Researcher: The target is the putative keto/oxoacid ferredoxin oxidoreductase delta subunit from Carboxydothermus, possibly one domain of it: MPKIIYVQNLCKACGLCVEFCPVKAITFTDNLNEKGYRVLSFDQEVCTACGTCYRMCPDLAITVQREGR
The starting binder is a nanobody: DVQLVESGGGLVNPGGSLRLSCAASGRPISTDDMGWFRQAPGKEREFVVAIDWDGNTYDAVSLEGRFTISRDNAKNTVYLQINSLRPEDTAVYYCASFTIDDDDDFVIISDIKYWGQGTLVTVSS

Predicted starting complex, target first:
């Protein structure tokens, strides 16, 4: 199964991935990264690894792990 | 404390290969999670590849398997092999240490503790 890679330190909490996830697998948490931005949570049971969040993220904080591992 | 120094950058032709090194000093990195990021001019720094302390590797699908990370704990060094270089690979490449939390369905990278100063890779056209 492909995995989402999320780099918390790069995220600036813009919310595009939350808004545009087609299955609504992404939510904000109450936790903050070092820069004071709210970090995301991913719902593992709902996520389809479609890559929408990866394509939408302006901070390049989200990518999809390459399959075959 | 750990100091990270990248080397091996330079000017290469498209389709070529390059190996970058990240030499760590101050203490052994054998128990650390390590990885590479890159930043092209005018763009955000982005994740490239990572390797955990057990030797498991993580790479972005967008890089099409062209980037391979390895570690040599005896030399306290991490390597990045870059194959099939393209002009869009032109960037400053940074070595870093951080925490990897690998779940069944996703990977969280956090707590980036140390950055190197970077090494420039330029792919000519």
């Amino acid at each position: 199964m492909p995995k989402i890679i999320y780099v918390q330190n790069l995220c600036k909490a813009c919310g595009l991935c939350v808004e545009f996830c087609p299955v609504k697998a992404i939510t904000f948490t109450d936790n903050l990264n070092e820069k004071g931005y709210r970090v995301l949570s991913f719902d593992q049971e709902v996520c389809t690894a479609c890559g929408t969040c990866y394509r939408m993220c302006p901070d390049l904080a989200i990518t999809v792990q390459r399959e075959g591992r | 404390d750990v100091q990270l120094v990248e080397s091996g950058g330079g000017l290469v032709n498209p389709g070529g290969s390059l190996r970058l090194s990240c030499a760590a000093s101050g203490r052994p990195i054998s128990t650390d999670d390590m990885g590479w990021f890159r930043q092209a001019p005018g763009k955000e720094r982005e994740f490239v590849v990572a390797i955990d302390w057990d030797g498991n590797t993580y790479d972005a699908v967008s890089l099409e398997g062209r980037f391979t990370i390895s570690r040599d704990n005896a030399k306290n060094t991490v390597y990045l092999q870059i194959n099939s270089l393209r002009p869009e690979d032109t960037a400053v490449y940074y070595c870093a240490s951080f925490t990897i939390d690998d779940d069944d369905d996703f990977v969280i990278i956090s707590d980036i503790k140390y950055w190197g100063q970077g090494t420039l890779v330029t792919v000519s056209s």
Both chains are numbered sequentially as shown. Where does the binder sit?

Modeller: Mostly along the target's edge strand, I4 to V7, and on into Q8 and N9. The binder's CDR3 runs beside that strand, with V107 and I109 trading backbone hydrogen bonds with I4, Y6 and Q8. At one end, binder D102 forms a salt bridge with target K3. Separately, D59 in CDR2 forms a salt bridge with target R66, and framework V61 pairs with V64. Framework residues F37 and F47 cover I5, V7 and L10, while E44 and E46 rest on L60. All of this is computed, not measured: the structures are predicted, and each effect is a score of the predicted binding interface.

Researcher: The first candidate is T57W+D104G. Position 57 is in CDR2 and 104 is in CDR3. Would you keep it or drop it?

Modeller: Keep it; predicted binding improves, so it becomes the incumbent. The contacts don't say why. T57 only grazes target Q65, and W57 does the same. D104 has a marginal contact with K3, and so does G104. The one clear gain is next door, where binder Y58 now rests on Q65. The two changes come together, so neither can take the credit.

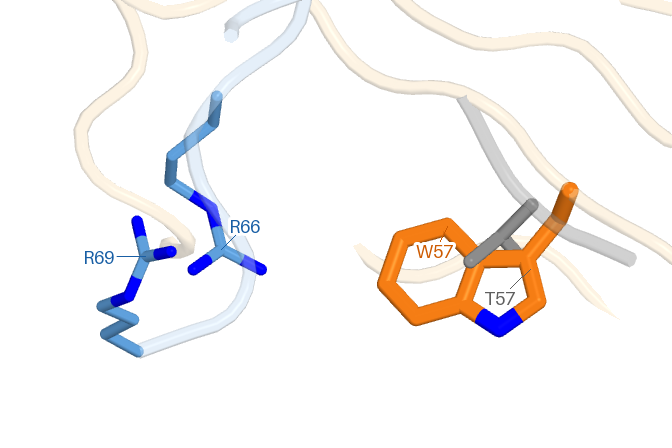
Close-up of T57W near target residues R66 and R69, with the old side chain in gray, the new one in orange and the target's residues in blue. Throughout, dashed lines are the polar contacts of just the one model drawn; the description keeps to bonds found in a majority of the models.

Researcher: Next is S110I+D111T, both late in CDR3. In the starting pose, S110 touches Q8, and D111 sits near the target's acidic E34 with a backbone hydrogen bond to N9. How would you characterise the impact on the bound state?

Modeller: The bound state is predicted to be stabilised, and this candidate becomes the incumbent. I110 reaches I5 and V7 and pairs backbone to backbone with Y6 and Q8. T111 gives up the bond to N9 and makes one to Q8 instead. Isoleucine's greasy side chain probably suits I5 and V7 better than serine's small polar one. The loop resettles too: F106 leaves F42 and D43, and V107 leaves K3. The pair is still untested as single changes.

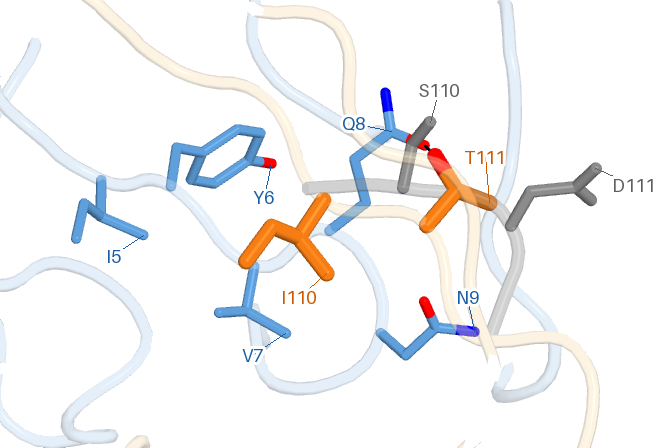
Close-up of S110I and D111T with target residues I5, Y6, V7, Q8 and N9, the old binder laid onto the new pose.

Researcher: Now F106L+I109F, two swaps between hydrophobic side chains in CDR3. Rate it as positive, negative or null for affinity.

Modeller: Null, most likely; the prediction is about level, and the incumbent stays. F106 in the incumbent lies against M1, C47, T48 and A49, with backbone hydrogen bonds to I4 and Q44. L106 keeps both bonds and its contacts with C47 and T48, but loses M1 and A49. F109 holds on to Y6 and F42 and loses Q8. These are modest losses between similar side chains, which may be why little changes.

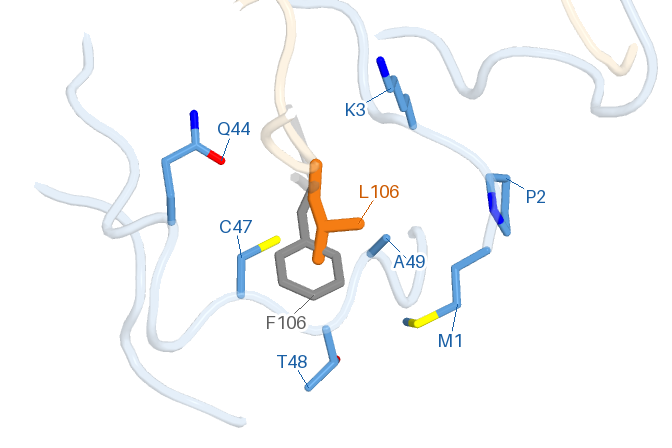
Close-up of F106L with target residues M1, P2, K3, Q44, C47, T48 and A49.

Researcher: The next candidate is G104K+D105Y, at the tip of CDR3 near target K3 and Q44. Is binding preserved?

Modeller: No, it's predicted to be reduced, and the incumbent stays. G104 makes a backbone hydrogen bond to K3. K104 loses that bond and lies against Q44 instead. Position 105 has only slight contact with K3 and Q44, as aspartate or as tyrosine. A second positive charge near K3 is a plausible cost, though D105Y could also contribute.

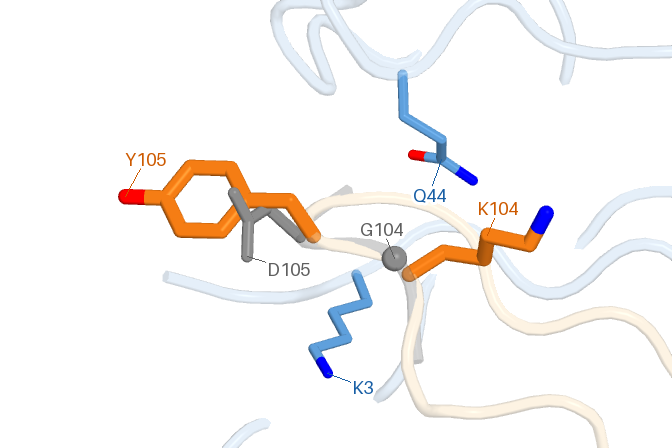
Close-up of G104K and D105Y with target residues K3 and Q44.

Researcher: Then G104I+I112E. I112 is near the end of CDR3, against target V7 and N9. Keep or drop?

Modeller: Drop it; predicted binding suffers badly. E112 keeps its backbone hydrogen bond to N9 and still touches that residue, but it loses V7. A charged side chain is likely a poor partner for a valine. I104, meanwhile, swaps the backbone bond to K3 for contact with Q44. Both changes cost something, and the pair doesn't show which costs more. The incumbent is unchanged.

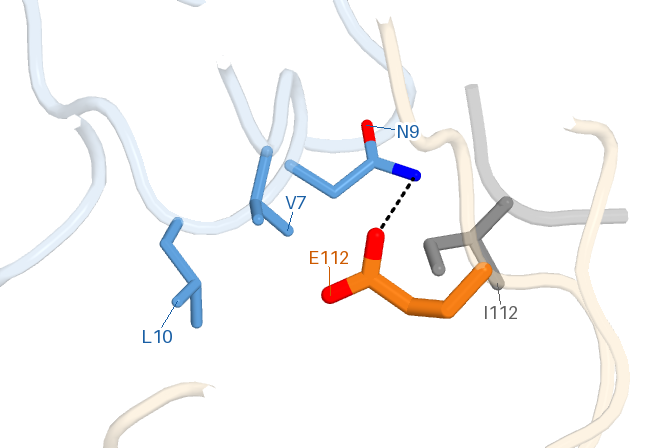
Close-up of I112E with target residues V7, N9 and L10.

Researcher: What about G104D+I110D, which puts an acid at both positions? How would you characterise the impact on the bound state?

Modeller: The bound state is predicted to be strongly destabilised, so the incumbent stays. I110 touches I5 and V7 and shares backbone bonds with Y6 and Q8. D110 loses all of that and keeps only slight contact with Q8 and N9. D104 loses the backbone bond to K3. The loop shifts as well, and F106 gives up its backbone bonds to I4 and Q44. The likeliest reason is that a charged side chain at 110 doesn't suit the hydrophobic I5 and V7, but G104D is there too.

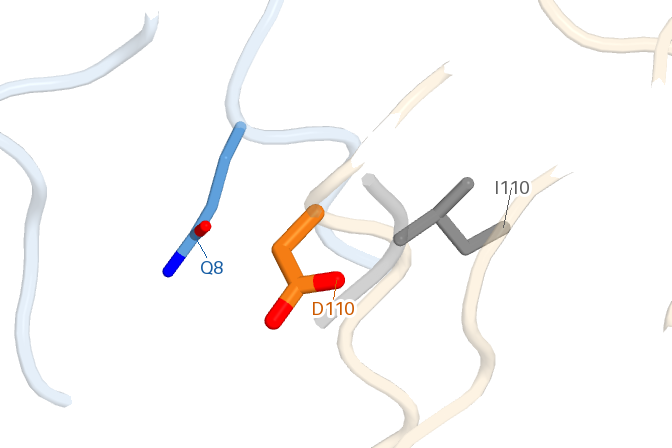
Close-up of I110D with target residue Q8, the old binder laid onto the new pose.

Researcher: Next, F106Y+I110T. Tyrosine keeps the ring and adds a hydroxyl; threonine is smaller and more polar than isoleucine. Positive, negative or null?

Modeller: Negative, most likely, and by a wide margin. Y106 moves to I4, F42, D43 and Q44 and gains a side-chain hydrogen bond to the backbone of D43, but it loses the backbone bonds to I4 and Q44. T110 touches only Q8, so I5, V7 and the backbone pairing with the strand are gone. Threonine is probably too small and polar to replace isoleucine here. The incumbent stays, and the two effects can't be separated.

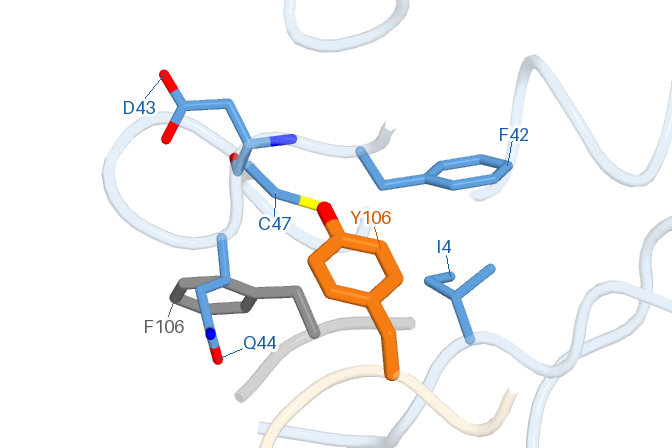
Close-up of F106Y with target residues I4, F42, D43, Q44 and C47, the old binder laid onto the new pose.

Researcher: The same two positions again, now as F106K+I110F. Is binding preserved?

Modeller: Preserved and improved, by prediction, so this is the new incumbent. K106 keeps the backbone bonds to I4 and Q44, and its side chain adds hydrogen bonds to the backbone of Q44 and C47. It still rests on C47 and A49, though it leaves M1 and T48. F110 keeps everything I110 has: I5, V7 and the backbone pairing with Y6 and Q8. The lysine's new polar contacts are a likely source of the gain, but the phenylalanine may share in it.

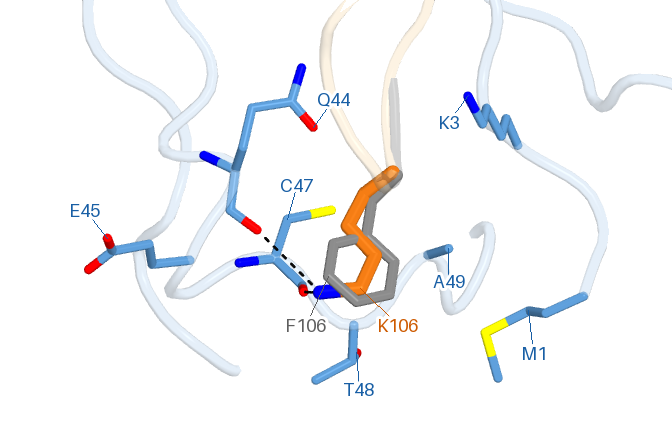
Close-up of F106K with target residues M1, K3, Q44, E45, C47, T48 and A49.

Researcher: Now D102V+F110Y. D102 holds the salt bridge with K3, and F110 lies on I5 and V7. Keep or drop?

Modeller: Drop it; predicted binding suffers badly. The model doesn't settle on a reliable placement for this candidate, so there are no new contacts to compare. Valine carries no charge and can't form the salt bridge with K3, which may be part of the trouble. Whether the tyrosine also hurts is left open. The incumbent stays.

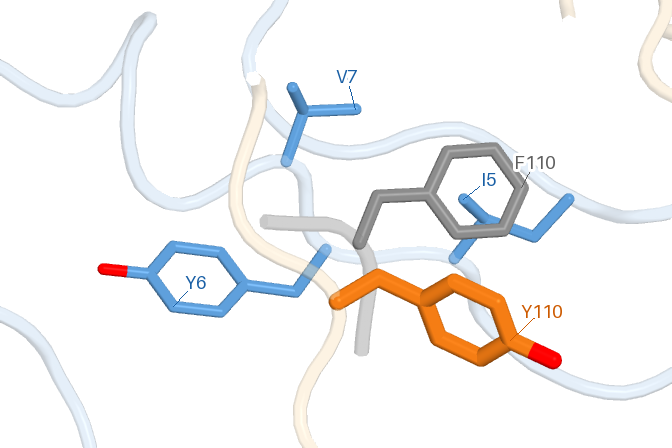
Close-up of F110Y with target residues I5, Y6 and V7, the variant laid onto the earlier design's pose.

Researcher: Next is K106L+I108L. I108 lies on K3 and I5 and pairs with the backbone of I4 and Y6. What is the impact on the bound state?

Modeller: The bound state is predicted to be strongly destabilised. L106 keeps the backbone pairing with I4 and touches M1 and C47, but every hydrogen bond K106 makes to Q44 and C47 is lost. Leucine's side chain can't form hydrogen bonds, which likely explains part of the drop. L108 shows the same contacts as I108, so any cost there isn't visible. G104 also loses its bond to K3, and framework W115 loses L10. The incumbent holds.

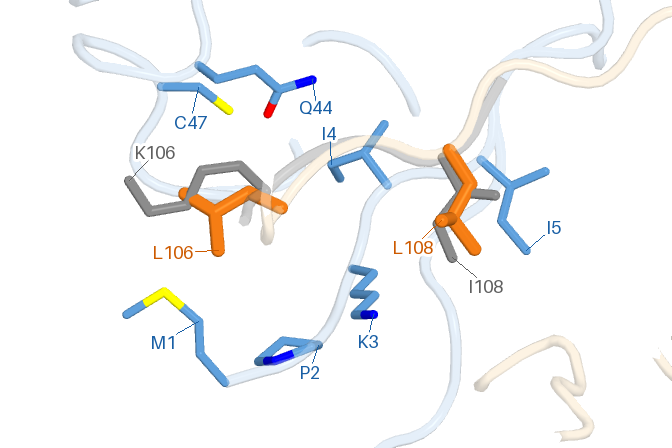
Close-up of K106L and I108L with target residues M1, P2, K3, I4, I5, Q44 and C47.

Researcher: Then G104D+K106F, which brings phenylalanine back at 106. Positive, negative or null?

Modeller: Negative, most likely, and by a wide margin. D104 looks good locally: it keeps the backbone bond to K3 and adds a hydrogen bond to Q44. F106 touches M1, Q44, C47 and A49 and keeps the pairing with I4, but the hydrogen bonds K106 makes to Q44 and C47 are gone. D105 loses its backbone bond to Q44 as well. The lost polar contacts at 106 probably matter, though G104D may also weigh against it. The incumbent stays.

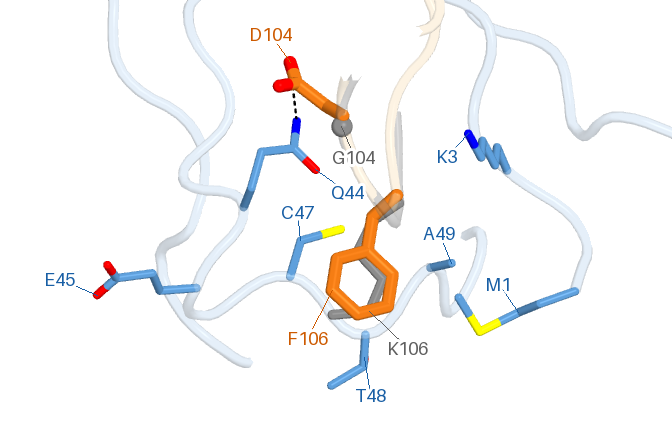
Close-up of G104D and K106F with target residues M1, K3, Q44, E45, C47, T48 and A49.

Researcher: Now D59N+D102S, which removes an acid from each of the two salt bridges. Is binding preserved?

Modeller: No, it's predicted to be greatly reduced. N59 keeps the backbone pairing with R66 but loses the salt bridge and the side-chain contact. S102 has no lasting contact with the target, so the salt bridge with K3 is gone too. Losing two opposite-charge pairs is a natural explanation, though their shares are unknown. G104 and D105 also drop their backbone bonds to K3 and Q44. The incumbent is unchanged.

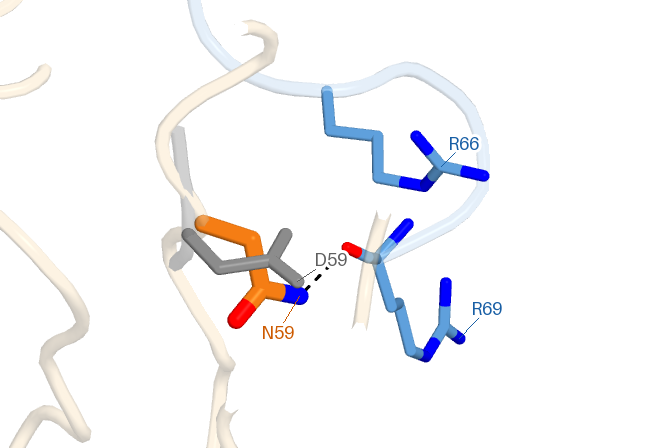
Close-up of D59N with target residues R66 and R69.

Researcher: Next, D105S+I112L. D105 has a backbone hydrogen bond to Q44. Keep or drop?

Modeller: Drop it; predicted binding suffers, though less severely than in the last candidate. S105 rests against Q44 but loses the backbone bond to it. L112 repeats I112's contacts with V7 and N9. Elsewhere, K106 loses its side-chain bond to the backbone of Q44, and W115 leaves L10. The weaker hold on Q44 may account for the loss, but the I112L share can't be ruled out. The incumbent stays.

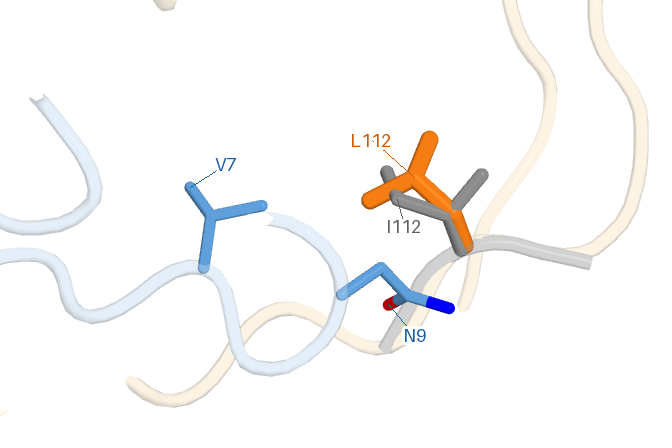
Close-up of I112L with target residues V7 and N9.

Researcher: D59N again, this time with I108L. How does it affect the bound state?

Modeller: The bound state is predicted to be strongly destabilised. As before, N59 keeps only the backbone pairing with R66. L108 again matches I108's contacts. The bonds from G104 to K3 and from D105 to Q44 disappear here too. Asparagine has no charge to offer R66, which is a likely cost, and D59N now appears in two steep losses with different partners. That is suggestive, but not a test of D59N alone. The incumbent holds.

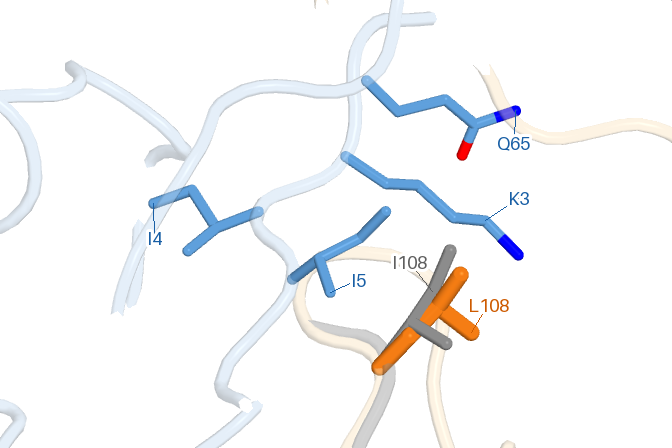
Close-up of I108L with target residues K3, I4, I5 and Q65.

Researcher: Then G104N+K106F. Positive, negative or null?

Modeller: Negative, most likely, and again by a wide margin. N104 keeps the backbone bond to K3 and gains contact with Q44. F106 keeps its backbone bonds to I4 and Q44 and touches M1, Q44 and C47, but the lysine's side-chain hydrogen bonds to Q44 and C47 are missing. Their loss is the likeliest reason, with G104N as a possible contributor. The incumbent stays.

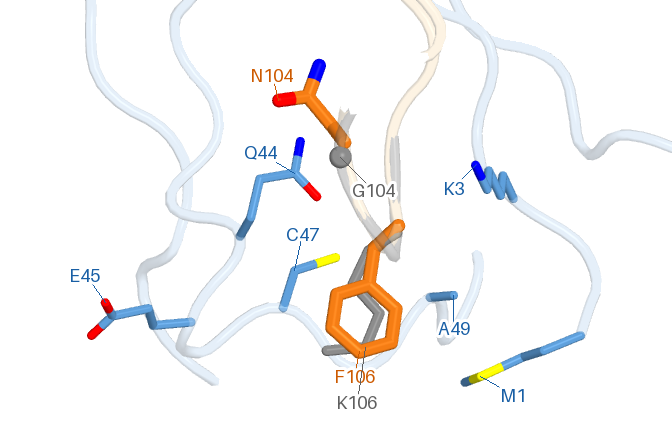
Close-up of G104N and K106F with target residues M1, K3, Q44, E45, C47 and A49.

Researcher: And G104S+I108V, two small changes in size. Is binding preserved?

Modeller: No, it's predicted to be reduced, plainly but not drastically. S104 keeps the bond to K3 and adds a hydrogen bond to Q44. V108 keeps its backbone pairing and K3 but loses I5, perhaps because valine is smaller than isoleucine. Around them, D105 and K106 lose backbone bonds to Q44, and K106 leaves A49. The pair doesn't show which change does the harm. The incumbent remains.

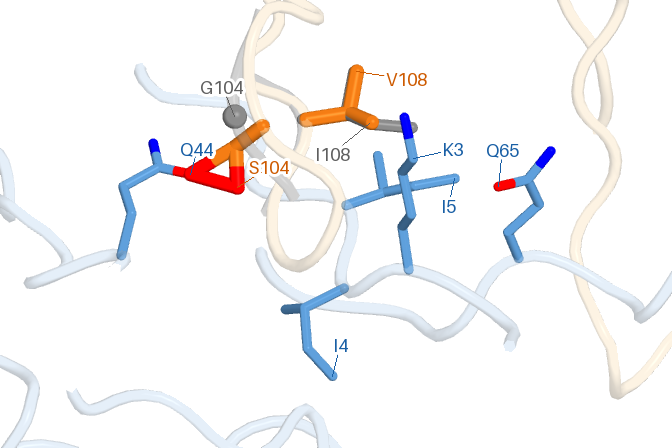
Close-up of G104S and I108V with target residues K3, I4, I5, Q44 and Q65.

Researcher: So which design is best overall?

Modeller: The F106K+I110F candidate, predicted to be far better than the start. It differs from the start by T57W, D104G, F106K, S110F and D111T.
The best design: DVQLVESGGGLVNPGGSLRLSCAASGRPISTDDMGWFRQAPGKEREFVVAIDWDGNWYDAVSLEGRFTISRDNAKNTVYLQINSLRPEDTAVYYCASFTIDDDGDKVIIFTIKYWGQGTLVTVSS

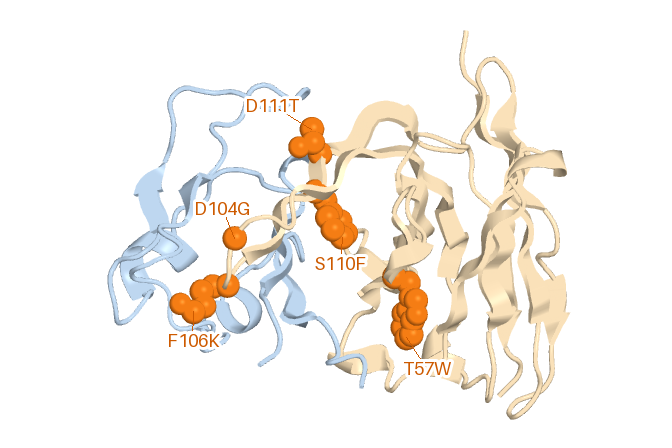
The whole final complex, with the target in pale blue, the binder in pale orange and the side chains that differ from the start as orange spheres.

Researcher: What does this target want from a binder?

Modeller: The predictions favor a CDR3 that pairs with the edge strand and puts a hydrophobic side chain at 110, against I5 and V7. Isoleucine and phenylalanine both appear in gains there, while aspartate and threonine appear in steep losses. Tyrosine is unresolved, because its only candidate also loses D102.

At 106, lysine is favored for its hydrogen bonds to the backbone of Q44 and C47. Going back to phenylalanine or leucine coincides with large losses, always alongside another change.

The basic residues K3 and R66 call for acids, D102 and D59. Every candidate that removes either one falls steeply, though never as a single change.

Glycine is the safest choice at 104. Aspartate, lysine, isoleucine, asparagine and serine all appear in losing pairs there, even when the local contacts look richer. Keep isoleucine at 108, since leucine and valine appear only in losses, and keep D105 on similar evidence. At 112, stay hydrophobic and avoid glutamate; leucine keeps the contacts, but its own effect is unclear.

W57 and T111 come with gains, but neither is isolated. The broad advice is to keep grease on the strand, acids by K3 and R66, and a hydrogen-bonding side chain near Q44 and C47, and to be wary of a change that gains one contact while neighbouring ones disappear.